The target is a DUF4145 domain-containing protein from Gammaproteobacteria, possibly a single domain of it: MFWYEPNFQETMPFHHNKPDQLEKNFKFCLEKLSSSPYHLVIKDALLRYVRALDENDPNTAAIRIWGAMETLASPNEARYDRIIKRCSFLFDEEEYHRQLLEHLREFRNRTVHSGDQSEKAKTFCFQLQFYFRQLILFHLGNASHFDSLDEANDFLDLPADSKSLLSKQKQILKALEFRGIKL

The starting design is a 69-residue minibinder: MDYDVLKAFAYLALNNGGYDASDDDQKSKADDFADKLYDAMNKGEDDEDDAAKAKEDEKKAFSDFFDSL

In silico complex, binder last:
């Protein structure tokens, strides 16, 4: 039984069957953080995550974890559609995760208005942490591939399906030819 | 190294198995790990003999944290 999808990396860096592997993975993540061209933004998201989980109220924690995701996935203007698109791109089952993230957004919005979801708040907090962890792992694992957070987010805005990606590739090639650019 | 980064990674590890890091016990585990690892990493900067002890302290911090998961 395996617990991963092809485009989803299990959170091996943070949970293992022996302490030597945990140490190696932890130090690998520290190294990737320090080498990222946008390490300060990743660090800020991590600090916001810590502050969110220091809260005793899981409803407050869930709202603040969503806020930590915003600093990575919608840094200039907090837009839920950008956060949902960019996070769901990380998974083969993009539509499933998009729908789950929509439900988490609806919970966050109700909690902001009333707080009536306290008995489910721990479950939502756990699910938000899962998405935050995947987003962090994406930025750490791809630290050498992007020169800025904006470039990484442009990548995450691409369509996830092969047909749409190939269509976009054709249009880029046409645009290069139209501009007289060879190579 | 930033103490809060170490604590963030501790929280990420605690959550991996379905843990609720907003629980007071989970906060204590994250604080304990971050405290121990931060102290070990700073100890080795002052003395080469302390560097060997610091490495031992690092391994113990990870072992203790692993046992708490």
């Amino acid at each position: 039984m395996f617990w991963y999808e092809p485009n989803f990396q299990e959170t091996m860096p943070f949970h293992h069957n022996k302490p030597d592997q945990l140490e190696k993975n932890f130090k690998f993540c520290l190294e990737k953080l320090s080498s990222s061209p946008y390490h300060l933004v990743i660090k800020d998201a991590l600090l916001r995550y810590v502050r969110a989980l220091d809260e005793n109220d899981p409803n407050t924690a869930a709202i603040r974890i969503w806020g930590a995701m915003e600093t990575l996935a919608s840094p200039n203007e907090a837009r839920y559609d950008r956060i949902i698109k960019r996070c769901s791109f990380l998974f083969d089952e993009e539509e499933y995760h998009r729908q789950l993230l929509e439900h988490l957004r609806e919970f966050r919005n109700r909690t902001v208005h009333s707080g009536d979801q306290s008995e489910k708040a721990k479950t939502f907090c756990f699910q938000l942490q899962f998405y935050f962890r995947q987003l962090i792992l994406f930025h750490l694992g791809n630290a050498s591939h992007f020169d800025s957070l904006d470039e990484a987010n442009d990548f995450l805005d691409l369509p996830a399906d092969s047909k749409s990606l190939l269509s976009k590739q054709k249009q880029i090639l046409k645009a290069l030819e139209f501009r007289g650019i060879k190579l | 190294m930033d103490y809060d980064v170490l604590k963030a990674f501790a929280y990420l590890a605690l959550n991996n198995g379905g843990y609720d890091a907003s629980d007071d016990d989970q906060k204590s585990k994250a604080d304990d790990f971050a405290d121990k690892l931060y102290d070990a990493m700073n100890k080795g900067e002052d003395d080469e003999d302390d560097a060997a002890k610091a490495k031992e302290d690092e391994k113990k911090a990870f072992s203790d944290f692993f046992d708490s998961l």

The site is a mostly helical surface, with a hydrophobic patch around the target's F14, F26, L30 and L46 and polar residues such as D54, Q129 and R133 alongside. The binder lays its first helix across this patch, while its third helix meets the target's L22 and E23. All structures and binding effects here are model predictions, and experiments might show otherwise. Each design makes replacements in the parent, the best binder so far, and is compared with it.

In terms of predicted binding, K27F is a step backward from the parent. The binder's K27, in helix 2, hydrogen-bonds to the target's N56 and the backbone of D54, whereas phenylalanine only rests against L53. The salt bridge from the binder's K7 to D54 also goes. This polar edge seems to suit a hydrogen-bond donor better than a ring.

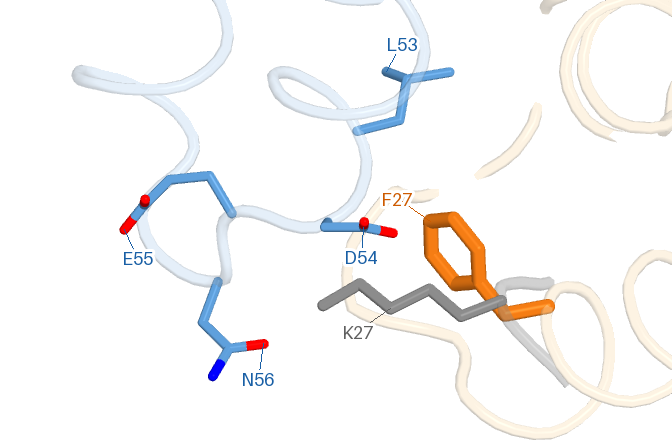
K27F beside the target's L53, D54, E55 and N56, with the old side chain gray, the new one orange and target residues blue. Dashes in these pictures mark polar contacts in a single prediction; the text goes by what most predictions agree on, which may be fewer bonds.

In silico, D4N with Y19K should raise affinity for the target. Neither side chain changes its contacts much: binder position 4 stays against the target's L47, and loop position 19 still only grazes F126. Elsewhere, the binder's N16 and D20 gain hydrogen bonds to the target's R133 and Q129, while N15 loses its bond to Q129. That rearrangement may account for the gain, though neither replacement can be credited alone. This becomes the parent.

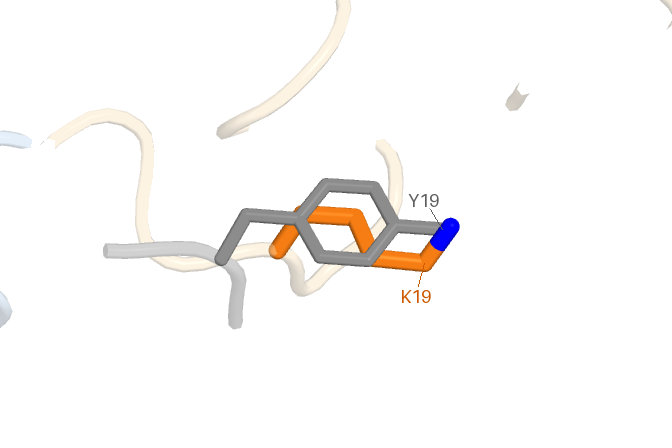
Y19K, with no target residue near enough to draw.

What F33S with E58G is predicted to do to binding is reduce it sharply. In the parent, F33 lies against the target's F26, and E58 pairs with the target's K27, although it also sits near the like-charged E23. The variant has no reliable docked structure, so its contacts cannot be read. Losing an aromatic contact and putting glycine in helix 3 could each contribute.

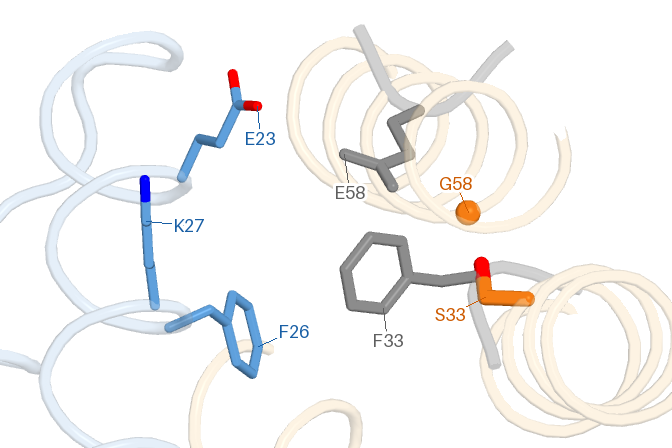
F33S and E58G with the target's E23, F26 and K27.

For the K27R and F33R mutant, computed binding is greatly diminished. R27 still hydrogen-bonds to the target, at N56 and the E55 backbone, but R33 leaves the target's F26 for L22 and the whole binder shifts. Its D20 loses the bond to Q129. I suspect the charge introduced beside hydrophobic residues at position 33, but the two replacements are not separated.

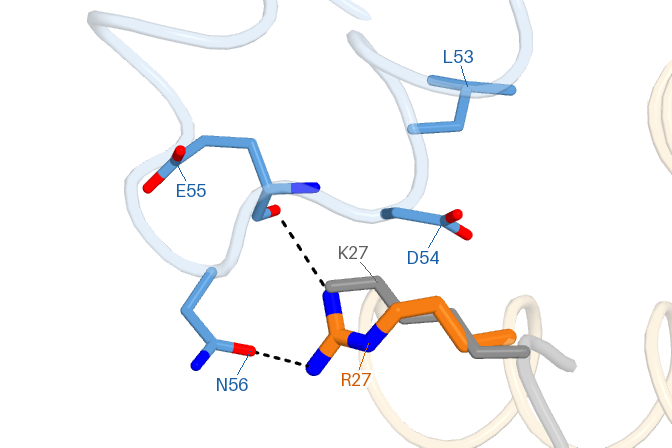
K27R with the target's L53, D54, E55 and N56.

S22M is an improvement over the parent in modelled binding. The serine, in the loop after helix 1, hardly reaches the target's L53, C125 and Q129. Methionine settles against L53, P58, A61 and C125, and its long, flexible, nonpolar side chain probably fills a recess that serine leaves open. The parent now carries D4N, Y19K and S22M.

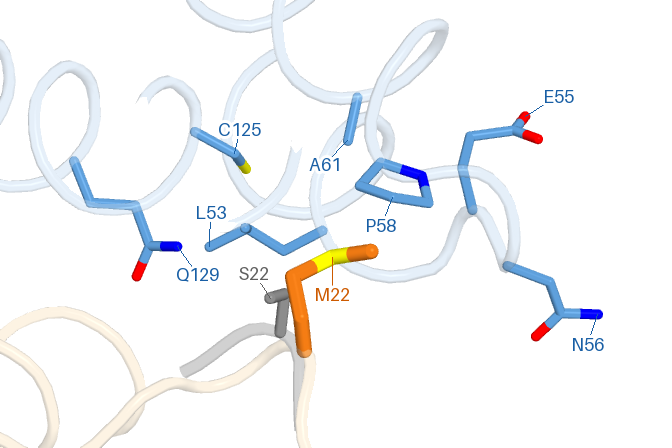
S22M among the target's L53, P58, A61, C125 and neighboring residues.

N15H with A21P should leave computed affinity about where it is. Histidine keeps the asparagine's contact with the target's Q129 and hydrogen bond to R133, adding packing against F126 and F130 and a bond to the F126 backbone. Proline stays on L53 and also reaches Q129. The fuller interface brings no evident benefit, and the parent stands.

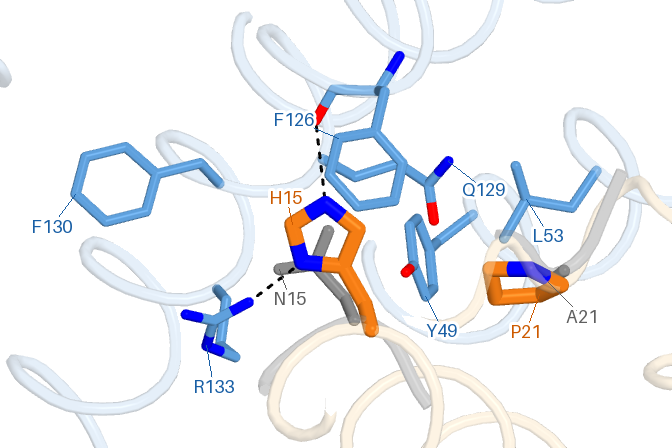
N15H and A21P near the target's L53, F126, Q129, F130 and R133.

V5I does essentially nothing to predicted binding. The binder's valine, early in helix 1, touches the target's L33 and L46; isoleucine keeps L46 and trades L33 for K43 and L47. This looks like an even exchange between similar branched side chains, and V5 stays.

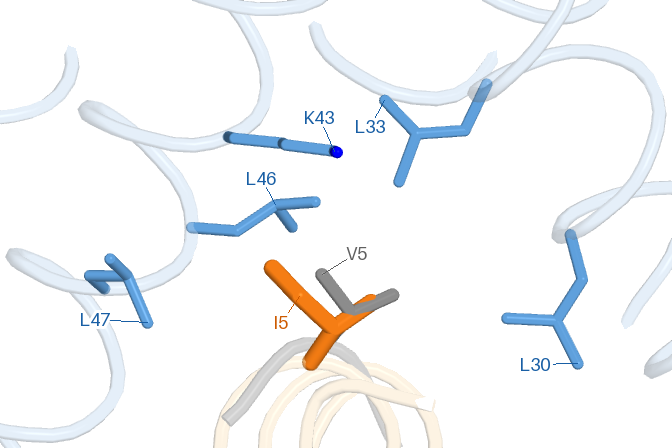
V5I with the target's L30, L33, K43, L46 and L47.

In the F65I mutant, modelled binding is much weaker. Both side chains, in helix 3, merely brush the target's L22, so direct contact does not explain it. Farther away, the binder's D20 loses its hold on F126 and Q129, and its K27 loses a salt bridge to D54. The phenylalanine may support the binder's own fold.

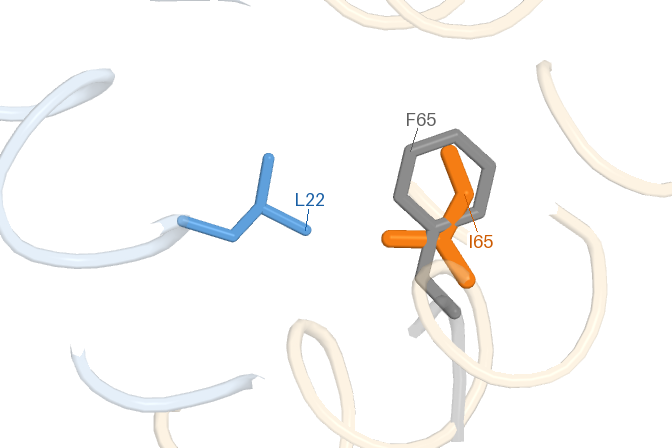
F65I beside the target's L22.

As far as predicted binding goes, G18I is a large step backward. Isoleucine, like glycine, makes only marginal contact with the target's F126, while the binder's nearby N16 loses its packing on F14 and R133 and its hydrogen bond to R133. Glycine allows backbone angles that a branched residue resists, so it may let this loop turn while holding N16 in place.

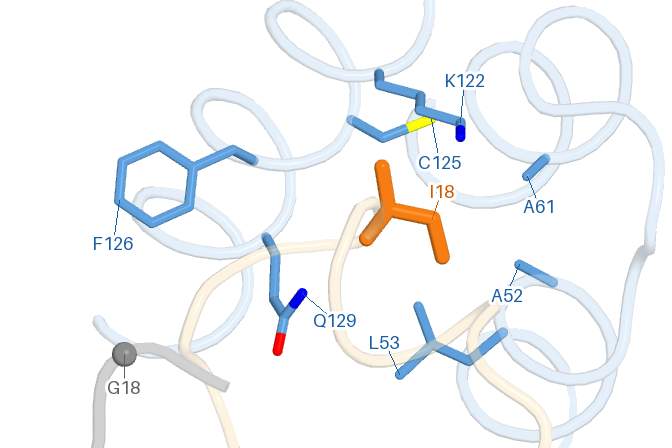
G18I near the target's L53, K122, C125, F126 and Q129, with the old binder overlaid on the new pose.

In silico, K55E should not appreciably alter affinity. The binder's K55, in helix 3, sits near the target's K27, a like charge. Glutamate removes that pairing but forms no lasting contact of its own. The repulsion apparently costs little, and the parent is kept.

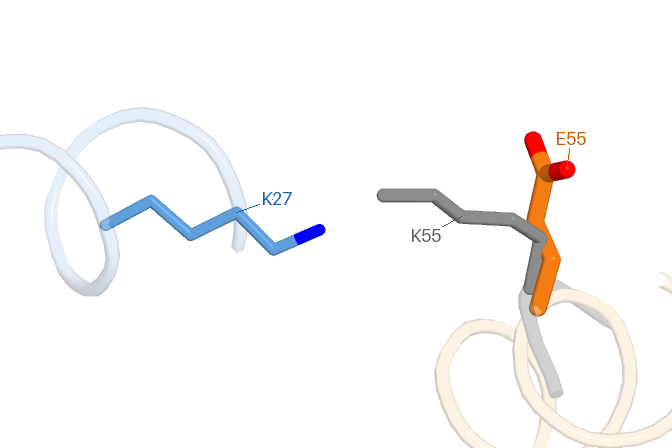
K55E and the target's K27.

The expected effect of N4L with F9I is to reduce binding. Binder position 4 lies on the target's L47 either way. At position 9, isoleucine still touches F14, F26, C29 and L30, but gives up the ring's contacts with L46 and L140. The binder's V5 also loses L46, and N15 its bond to R133. An underfilled hydrophobic patch is the likeliest cause, though N4L could share the blame.

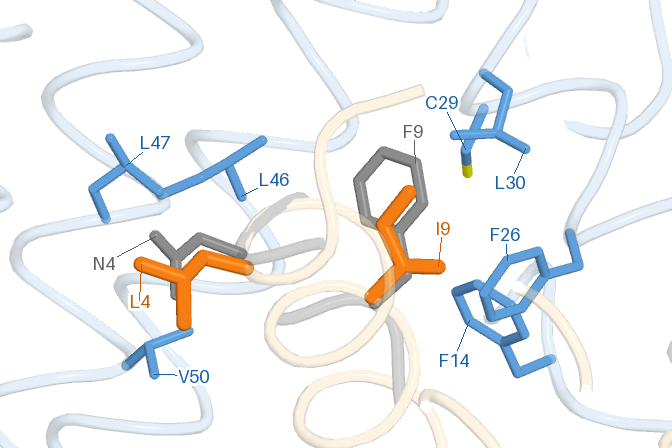
N4L and F9I with the target's F14, F26, C29, L30, L46, L47 and V50.

With A21P alone, predicted binding is preserved. As before, proline keeps the alanine's contact with the target's L53 and adds Q129. The loop seems to accommodate its rigid ring without profiting from it, so A21 remains.

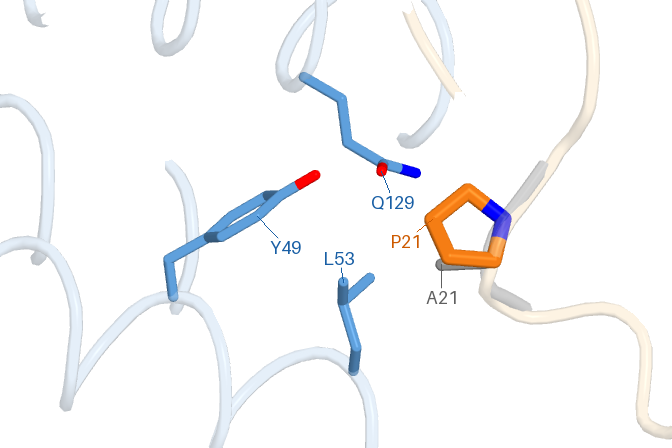
A21P with the target's Y49, L53 and Q129.

In terms of computed binding, L12M with N15H is neither a gain nor a loss. Methionine meets the same target residues as leucine: F14, Y49, F132, R133 and I136. Histidine again adds F126 and F130 while keeping the bond to R133. Both seem workable substitutes, but neither is carried forward.

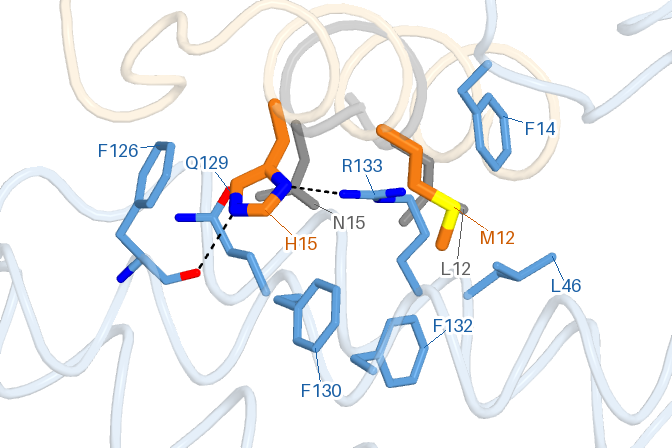
L12M and N15H near the target's F14, F126, Q129, F130, F132 and R133.

K55D should lower modelled affinity considerably. Like glutamate, aspartate ends the like-charge pairing with the target's K27 and finds no stable partner, so neither charge nor contacts explain the difference between them. Aspartate is a poorer helix former than lysine or glutamate and may unsettle helix 3.

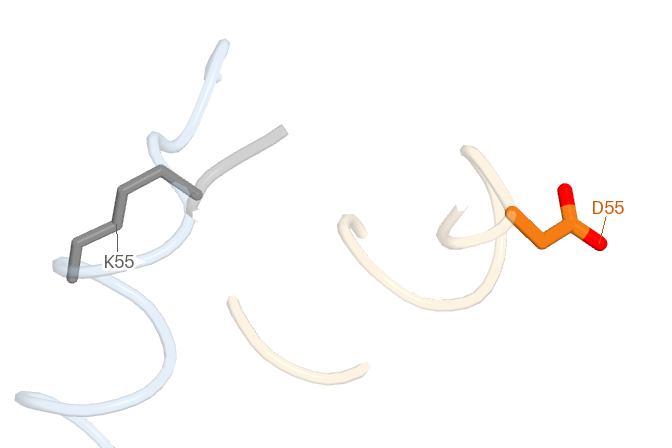
K55D, with the old binder overlaid on the new pose and no target residue near enough to draw.

What F33M with L69F does to predicted binding is cut it steeply. Methionine leaves the target's F26 for L22, as arginine did. At the binder's C terminus, phenylalanine gives up leucine's contacts with H16 and L22 and only skims R51. Either loss could matter, and the parent is unchanged.

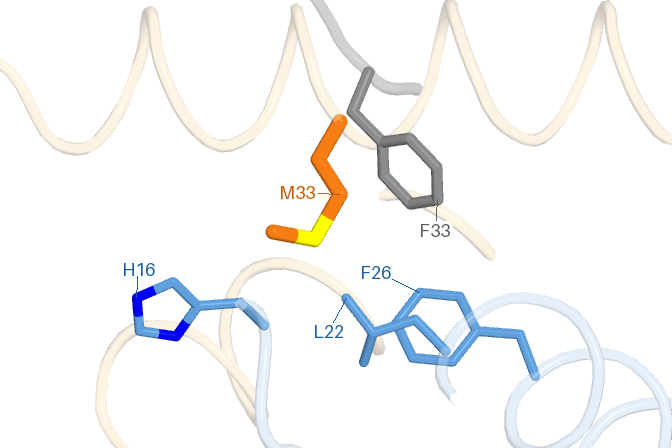
F33M with the target's H16, L22 and F26.

The best design carries D4N, Y19K and S22M, and is predicted to bind far better than the start, with a confidently modelled interface: MDYNVLKAFAYLALNNGGKDAMDDDQKSKADDFADKLYDAMNKGEDDEDDAAKAKEDEKKAFSDFFDSL

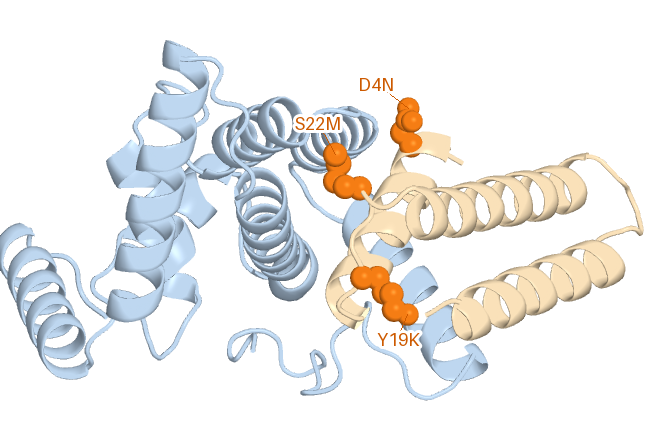
The final complex, with the target pale blue, the binder pale orange and side chains that differ from the start as orange spheres.

For this target, the predictions favor a hydrophobic face on helix 1: a large aromatic at binder position 9 against the target's F14, F26 and L46, leucine or methionine at 12, and valine or isoleucine at 5. They also favor a long nonpolar side chain at 22, reaching the target's P58, A61 and C125, the only gain traced to a single replacement. The binder's F33, F62, F66 and L69 cover the stretch from the target's H16 to F26. Every design lacking F33 fares much worse, although each also carries another replacement.

Around this core, the models favor polar partners: the binder's K7, Y11 and K27 for the target's D54, asparagine or histidine at 15 and asparagine at 16 for R133, and D20 for Q129. They argue against phenylalanine at binder position 27, aspartate at 55, and isoleucine in place of G18 or F65, residues that scarcely touch the target but may hold the binder in shape.